Supplementary note: sequence changes in a nanobody against an anti-sigma B factor antagonist

The surface covered by the binder combines a helical face, an edge of strand and the loops beside them. The helical face offers acidic side chains next to greasy ones, while the strand offers backbone groups that can pair with a binder loop. The target is the anti-sigma B factor antagonist from Alteromonadales, possibly one domain of it; proteins of this family help regulate sigma factors through partner switching. The binder is a nanobody. Every pose and every outcome described here is the output of a structure prediction model, and none has been tested in an assay.

Target sequence: MNTESEKHTVLTPENLTIYEALEIQVLFATALTQHQKIEVNLSQVTEIDCAGLQLMVALKRDALKQKKSMIYTAHSREVIALLALFNMTQFFGDPVVL

Starting binder sequence: QVQLVESGGGLVQAGGSLRLSCAVSGRTYSIVAMGWFRQAPGKEREFVATINWGGGSTLYADSVKGRFTISRDTAKNMVFLQMNSLKIEDTALYYCAVSLIAIGGDRFTEQYAAYWGQGTQVTVSS

Backbone model:
């Protein structure tokens, strides 16, 4: 039973690469169907590539379309570096703390 | 991709012990957590135990706490479930499962499993 958790969940991926992309996409979609507020904690992300970045864009877009709250938090060095490379540090509207 | 093969199931008397194994192959560096689930005939699949792959922290269903122990061997890419003091109600098909994300505060539920094994039968007799 997860009544208050049904409103809010925290997801903590470790790899956001082409090798996990399809499975992670399904898990993100599942979280959106079950929760009103989704936090994705990025503190444990050690590997990320452009496929992972596309997953991040897709989740934010899908949450908006479903009128649900979704934030990215605690960005790891690897995530920060990729966002900076693509000039996307501000793209998601979530604070990035160095 | 990740492949899971369970073994160690069988017939055991109530009060006895059994150890299940789950061999993991493929892209094992993607694994965040592993767990055991079970399904008795006519019932929904239920959570049994989970272990975080990196840190080794564990969580158990209330019905098995104190009797079952989940463990892992990261060098051999194996997960185990030591089942002691078995009861007739522990009779079920036991599945190993993998998650690619950690779910903070919540138990590992079957909707968040990315990969499943085929299951190994455990039958507890009186």
């Amino acid at each position: 039973m997860n009544t208050e958790s049904e409103k809010h969940t925290v997801l903590t991926p470790e790899n956001l690469t082409i090798y996990e992309a399809l499975e992670i996409q399904v898990l993100f979609a599942t979280a959106l169907t079950q929760h009103q507020k989704i936090e994705v904690n990025l503190s444990q992300v050690t590997e990320i590539d452009c496929a992972g970045l596309q997953l991040m864009v897709a989740l934010k877009r899908d949450a908006l379309k479903q009128k649900k709250s979704m934030i990215y938090t605690a960005h790891s060095r690897e995530v920060i570096a990729l966002l900076a490379l693509f000039n996307m540090t501000q793209f998601f509207g979530d604070p990035v703390v160095l | 991709q990740v492949q899971l093969v369970e073994s160690g199931g069988g017939l055991v008397q109530a009060g006895g012990s059994l150890r299940l194994s789950c061999a993991v192959s493929g892209r094992t560096y993607s694994i965040v957590a592993m767990g055991w689930f079970r399904q008795a005939p006519g019932k929904e699949r239920e959570f049994v135990a989970t272990i975080n792959w990196g840190g080794g922290s564990t969580l158990y269903a209330d019905s098995v706490k104190g009797r079952f122990t989940i463990s892992r061997d990261t060098a051999k890419n194996m997960v185990f479930l030591q089942m002691n003091s078995l009861k007739i109600e522990d009779t079920a098909l036991y599945y190993c499962a993998v998650s690619l994300i950690a779910i903070g505060g919540d138990r590992f539920t079957e909707q968040y499993a990315a990969y499943w094994g085929q299951g190994t039968q455990v039958t507890v007799s009186s």

Residues are numbered sequentially along each chain as shown. In the starting model, two binder loops make the listed contacts. From CDR1, R27 packs on target Y19, Y29 makes a backbone H-bond to N15, S30 H-bonds to and packs on E20, and V32 packs on E14. From CDR3, L100 and Y115 meet the acidic helical residues E20 and E23, with Y115 also H-bonding to E23, and A114 packs on E23. I101 sits among L11, T12, P13, I24 and L27. A102 and G104 pair backbone to backbone with T12 and V10, and Y112 packs on L27, T30 and A31 while H-bonding to H35. Each variant below is built on the running best at that point.

1. The first variant, S30H + D106Q, changes one residue in each loop. It is predicted to be deleterious, so the start remains the running best. S30, in CDR1, H-bonds to target E20 and packs against it; D106, in CDR3, has no lasting target contact. The model does not place either new side chain reliably. Histidine is much bulkier than serine and may not fit as closely beside E20, but the pair cannot show which change does the harm.

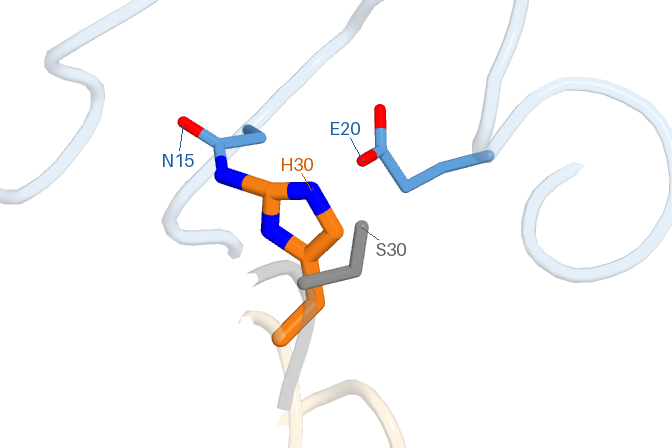
Close-up of S30H, with the old side chain in gray, the new one in orange and target residues N15 and E20 in blue. In every panel, a dashed line is a polar contact in that particular model; a bond that most other predictions lack is treated as absent in the text.

2. V32I + Y115F combines a CDR1 change with one near the end of CDR3. The variant is predicted to be deleterious, and the running best is unchanged. V32 packs on target E14, while Y115 both packs on and H-bonds to E23. No trustworthy placement emerges for I32 or F115. Phenylalanine keeps the ring of tyrosine but lacks its hydroxyl, so a lost H-bond to E23 is a likely part of the cost.

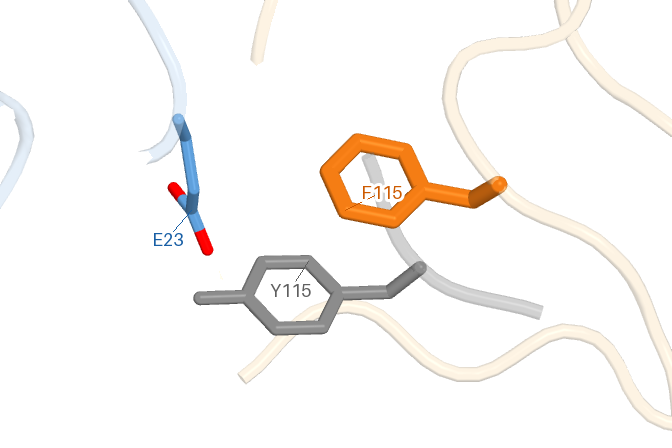
Close-up of Y115F beside target residue E23.

3. V32Q + I103P returns to V32 and adds a change in the middle of CDR3. This too is predicted to be deleterious, and the start is kept. V32 packs on target E14; I103 makes only marginal contact with T9, V10 and L11. The new contacts cannot be read with confidence. Proline is rigid, and here it would sit between A102 and G104, whose backbones pair with the target strand, so it may disturb that pairing.

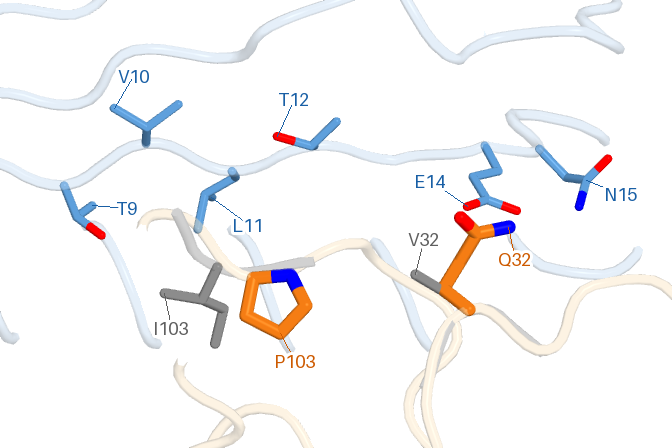
Close-up of I103P and V32Q, with the variant laid onto the earlier design's pose, beside target residues T9, V10, L11, T12, E14 and N15.

4. G104N + D106P changes two nearby CDR3 positions. The variant is predicted to be beneficial and becomes the running best, so N104 and P106 are carried forward. G104 pairs with target V10 through backbone H-bonds. N104 keeps that pairing, and its side chain adds an H-bond to the V10 backbone. Residue 106 lacks a steady target contact before and after. Glycine has no side chain to offer, so the extra H-bond is a plausible source of the gain, though P106 may contribute as well.

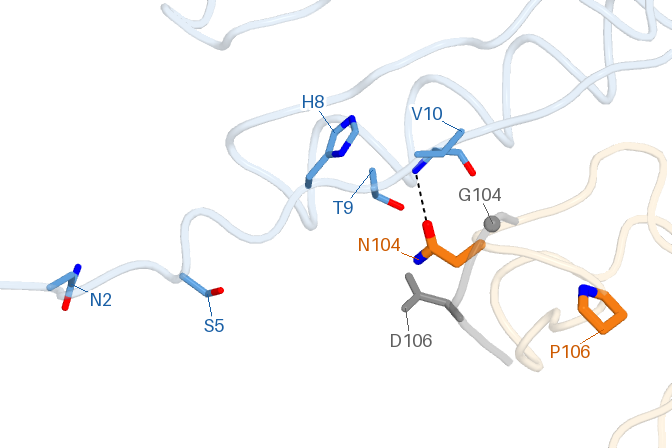
Close-up of G104N and D106P, with target residues N2, S5, H8, T9 and V10.

5. V32I + Y112L pairs a conservative CDR1 change with the loss of a CDR3 aromatic. It is predicted to be strongly deleterious, and the running best stands. V32 packs on target E14. Y112 packs on L27, T30 and A31 and, in this model, H-bonds to Q34. Neither replacement is placed with confidence. Leucine is greasy but has neither an aromatic ring nor a hydroxyl, so it probably cannot do both of tyrosine's jobs.

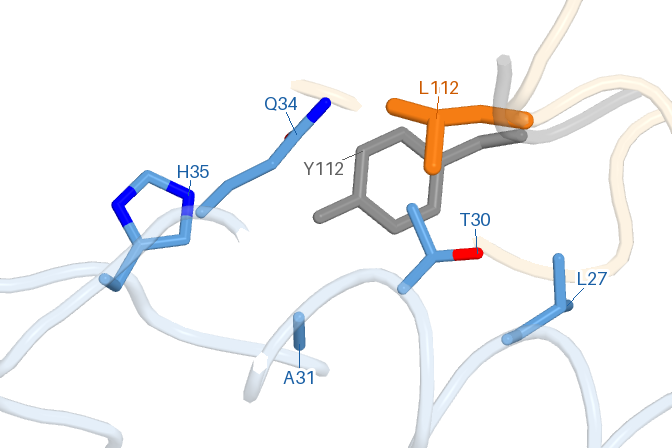
Close-up of Y112L, with the variant laid onto the earlier design's pose, beside target residues L27, T30, A31, Q34 and H35.

6. Y29H + L100G alters a CDR1 aromatic and a CDR3 aliphatic. The prediction is strongly deleterious, leaving the running best as it was. Y29 packs on target Y19 and makes a backbone H-bond to N15; L100 packs on E20 and E23. The fate of these contacts is unclear, because the variant's pose is unreliable. Glycine removes the whole leucine side chain, which would leave a gap against the helical face, but the share due to Y29H is unknown.

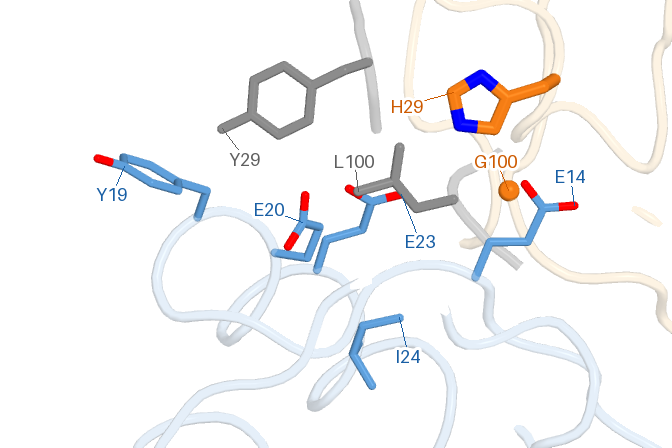
Close-up of L100G and Y29H, with target residues E14, Y19, E20, E23 and I24.

7. S30T + N104W makes a small change in CDR1 and a large one in CDR3. Together they are predicted to be strongly deleterious, and N104 stays in the running best. S30 H-bonds to and packs on target E20. N104 holds V10 through its backbone and its side chain. How T30 and W104 would sit is uncertain. Tryptophan is far larger than asparagine and may not fit this close to the strand.

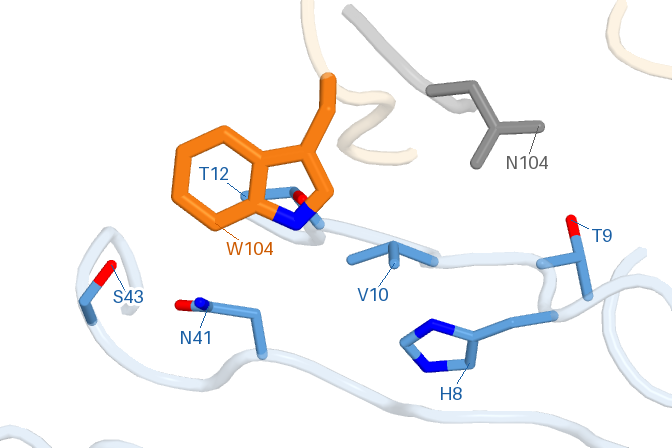
Close-up of N104W, with the variant laid onto the earlier design's pose, beside target residues H8, T9, V10, T12, N41 and S43.

8. S30A + Y112K is predicted to be strongly deleterious, so neither change is kept. S30 contacts target E20 by packing and an H-bond, and Y112 packs on L27, T30 and A31 while H-bonding to Q34. The model settles on no dependable position for A30 or K112. Lysine puts a charged, flexible chain where an aromatic ring had been lying against partly greasy residues, which is a probable handicap.

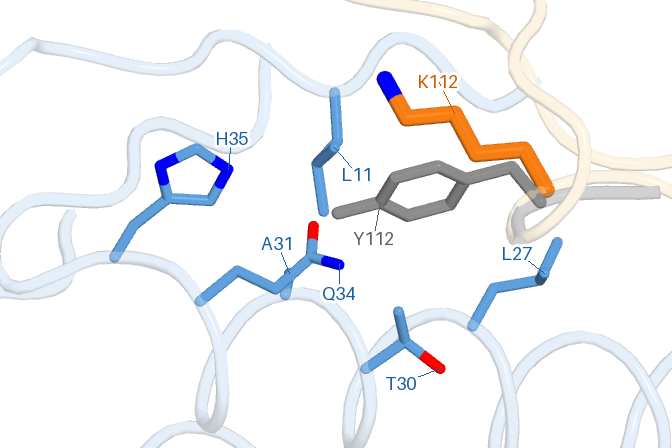
Close-up of Y112K, with the variant laid onto the earlier design's pose, beside target residues L11, L27, T30, A31, Q34 and H35.

9. S99E + Y115D introduces two acids into CDR3. The variant is predicted to be strongly deleterious, and the running best does not change. S99 just grazes target L27, whereas Y115 packs on and H-bonds to E23. Both new side chains lack a reliable placement. Adding negative charge near the target's own acids is likely to cause repulsion, and Y115D also gives up the ring.

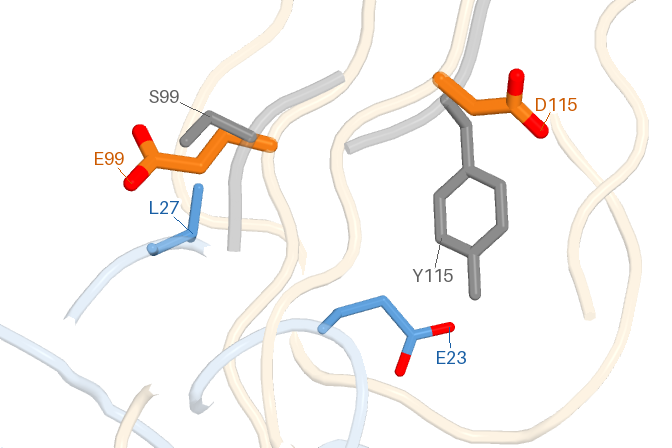
Close-up of S99E and Y115D, with the variant laid onto the earlier design's pose, beside target residues E23 and L27.

10. S99Y + L100Y places two tyrosines side by side in CDR3. This is predicted to be strongly deleterious, and both original residues stay. S99 has only a light contact with target L27, and L100 packs on E20 and E23. The model gives no firm view of the new rings. Two larger side chains at adjoining positions may simply be too bulky for this close approach to the helical face.

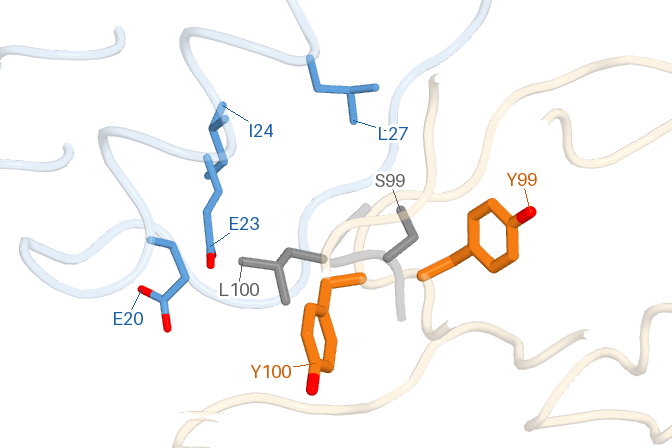
Close-up of L100Y and S99Y, with target residues E20, E23, I24 and L27.

11. I101Y + A102S affects neighboring residues at the center of CDR3. The outcome is predicted to be strongly deleterious, and the running best is retained. I101 packs on target L11, T12, P13, L27 and F28, while A102 pairs backbone to backbone with T12. Where Y101 and S102 would settle is not resolved. Tyrosine is larger and more polar than isoleucine, so it probably suits this mostly greasy site less well.

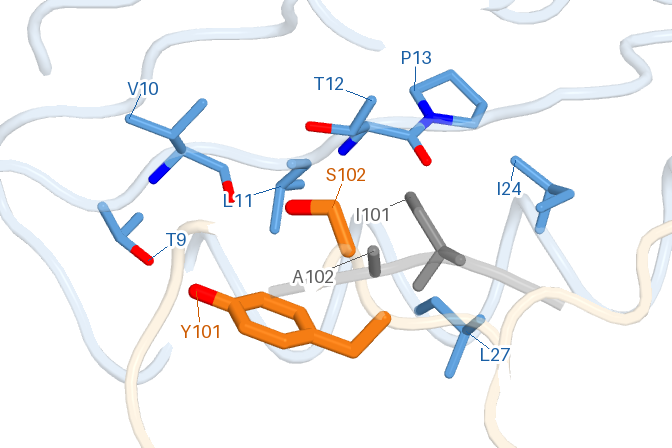
Close-up of I101Y and A102S, with the variant laid onto the earlier design's pose, beside target residues T9, V10, L11, T12, P13, I24 and L27.

12. A33L + Q111E changes the end of CDR1 and a late CDR3 position. The variant is predicted to be beneficial and replaces the running best, carrying L33 and E111 forward. Position 33 has no steady target contact in either model. Q111 H-bonds to target Q34; E111 keeps that bond and also packs on T30. The added packing may help, but the contacts do not reveal what A33L contributes.

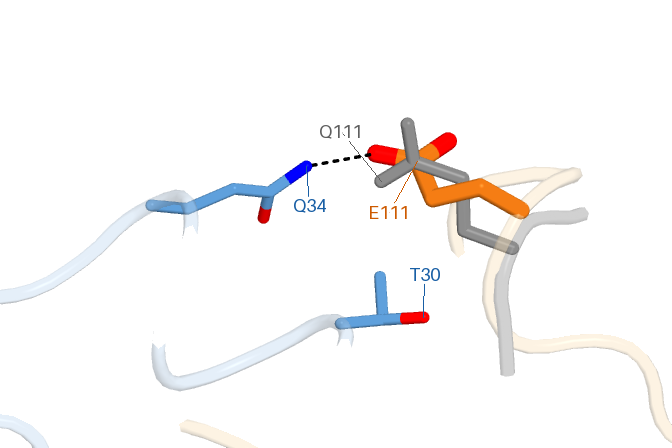
Close-up of Q111E, with target residues T30 and Q34.

13. S30R + I101N is predicted to be strongly deleterious, leaving the running best in place. S30 H-bonds to and packs on target E20, and I101 packs on V10 and L27 in the current model. Neither new side chain has a pose that can be trusted. Asparagine is polar and a poor substitute for isoleucine among greasy residues. Arginine's positive charge could in principle suit E20, yet it does not rescue the pair.

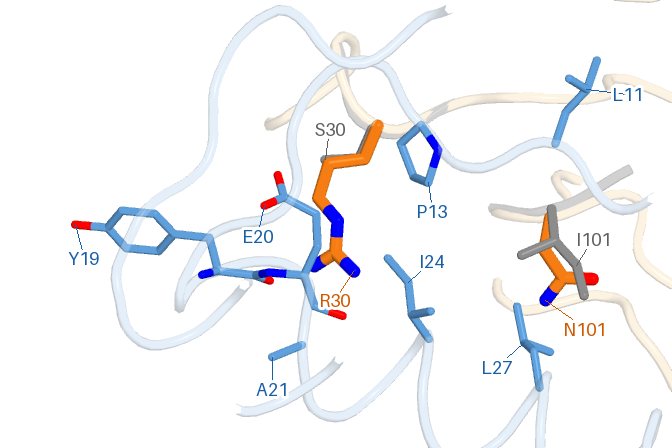
Close-up of I101N and S30R, with the variant laid onto the earlier design's pose, beside target residues L11, P13, Y19, E20, A21, I24 and L27.

14. S30L + I103N swaps a polar residue for a greasy one in CDR1 and does the reverse in CDR3. It is predicted to be strongly deleterious, and nothing is carried forward. S30 H-bonds to and packs on target E20; I103 now packs on V10. The replacement contacts remain undetermined. Leucine cannot make a side-chain H-bond to E20, and asparagine is less suited to packing on V10, so either change could be costly.

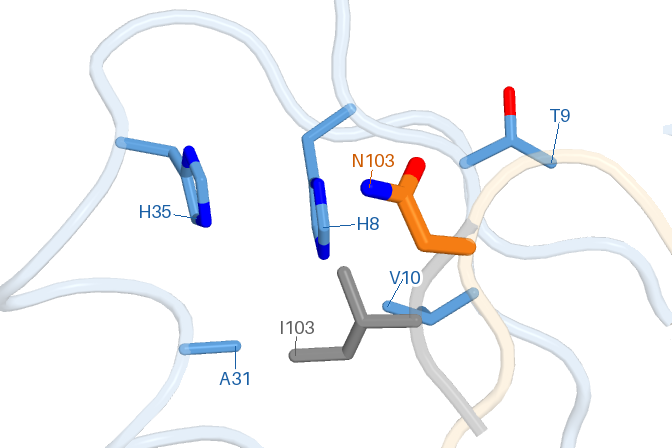
Close-up of I103N, with target residues H8, T9, V10, A31 and H35.

15. S99R + Y112W is predicted to be strongly deleterious, and the running best persists. S99 lightly touches target L27, while Y112 packs on T30, A31 and Q34 and H-bonds to Q34. The model offers no secure placement for R99 or W112. Tryptophan preserves aromaticity but is bulkier than tyrosine and lacks its hydroxyl, which suggests that a ring alone is not enough here.

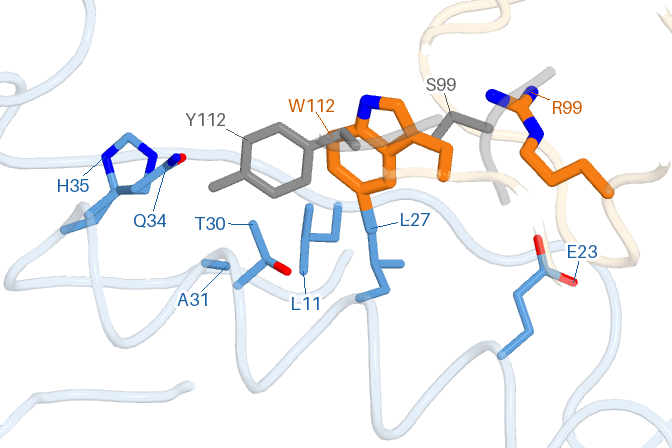
Close-up of Y112W and S99R, with target residues L11, E23, L27, T30, A31, Q34 and H35.

16. R107G + E110P changes two CDR3 residues that have no steady target contact. The variant is predicted to be beneficial and becomes the running best, with G107 and P110 carried forward. Neither new residue gains a lasting contact of its own. Elsewhere, the N104 backbone gains an H-bond to target T9, P106 packs on H35, and Y112 H-bonds to H35. Glycine is flexible and proline rigid, so the pair may act indirectly by reshaping the loop.

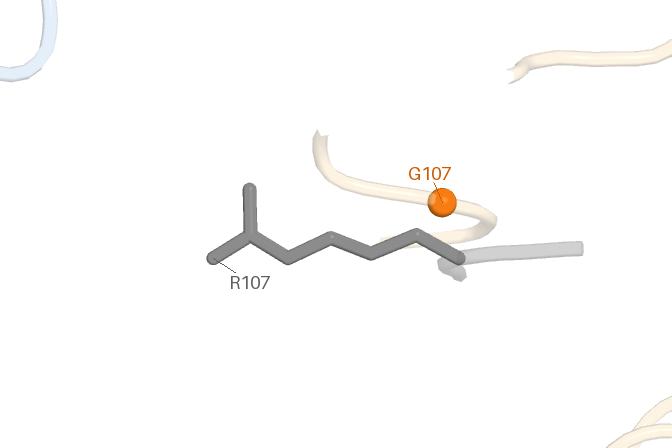
Close-up of R107G, with no target residue close enough to be drawn.

17. Y29F + P106D is predicted to be deleterious, so Y29 and P106 remain. Y29 loses its backbone H-bond to target N15 and its packing on Y19; F29 merely skims P13 and E14. At 106, packing on H35 gives way to an H-bond from D106. R27 gains a salt bridge with E20, V32 trades E14 for P13, and L100 adds I24, but I101 no longer packs on L11 or T12. The new polar contacts apparently do not make up for the lost packing.

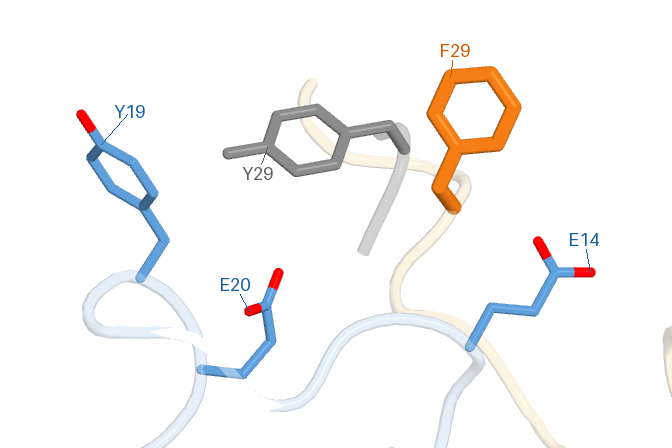
Close-up of Y29F, with target residues E14, Y19 and E20.

18. P106L + T109S is predicted to be deleterious, and the running best is kept. P106 packs on target H35, but L106 has no steady contact; residue 109 has none before or after. V32 moves from E14 to P13, L100 exchanges E20 for I24, and I101 gains V10, while Y29 loses its backbone H-bond to N15. Leucine is more flexible than proline, which may make the H35 contact harder to hold.

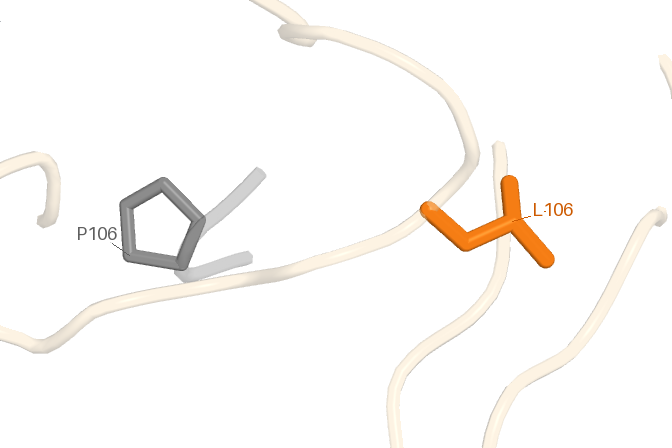
Close-up of P106L, with the old binder laid onto the new pose and no target residue close enough to be drawn.

The overall best is the variant from paragraph 16, which carries A33L, G104N, D106P, R107G, E110P and Q111E. It is predicted to be a large improvement on the start, with moderate confidence in its modeled interface.

Final binder sequence: QVQLVESGGGLVQAGGSLRLSCAVSGRTYSIVLMGWFRQAPGKEREFVATINWGGGSTLYADSVKGRFTISRDTAKNMVFLQMNSLKIEDTALYYCAVSLIAINGPGFTPEYAAYWGQGTQVTVSS

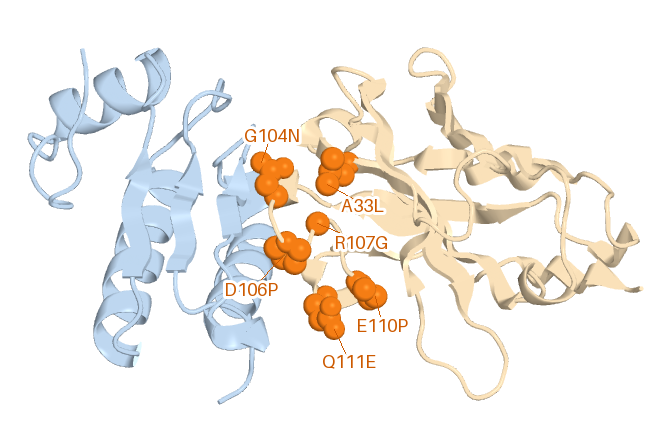
The whole final complex, with the target in pale blue, the binder in pale orange and the side chains that differ from the start as orange spheres.

The predictions favor a binder that meets this target with a greasy CDR3 center, flanked by aromatic and small polar residues. I101 and I103 supply aliphatic packing near L11, V10 and L27; polar replacements at either position, and proline at 103, appear only in losing variants. Beside them, the A102 and N104 backbones pair with T12 and V10. Asparagine at 104 looks useful and tryptophan looks unsuitable, although both were tried alongside other changes.

Toward H35, Y112 seems to need both its ring and its hydroxyl, since leucine, lysine and tryptophan all fall in strongly deleterious pairs. Proline at 106 is the best supported choice there: it arrives in a beneficial pair, and both later replacements accompany a loss. Changes at 107 and 110 suggest that loop shape matters even without direct contact.

Against the acidic helical face, the predictions favor tyrosine at 115, a medium-sized aliphatic at 100 and a small residue at 99. Added acids are best avoided near E20 and E23. In CDR1, S30 beside E20 tolerates none of the five replacements tried, while Y29 and V32 also look best left alone. These CDR1 lessons keep some doubt, because every change there was paired with another. R27 and A114 also touch the target but were never varied, so what they require remains open.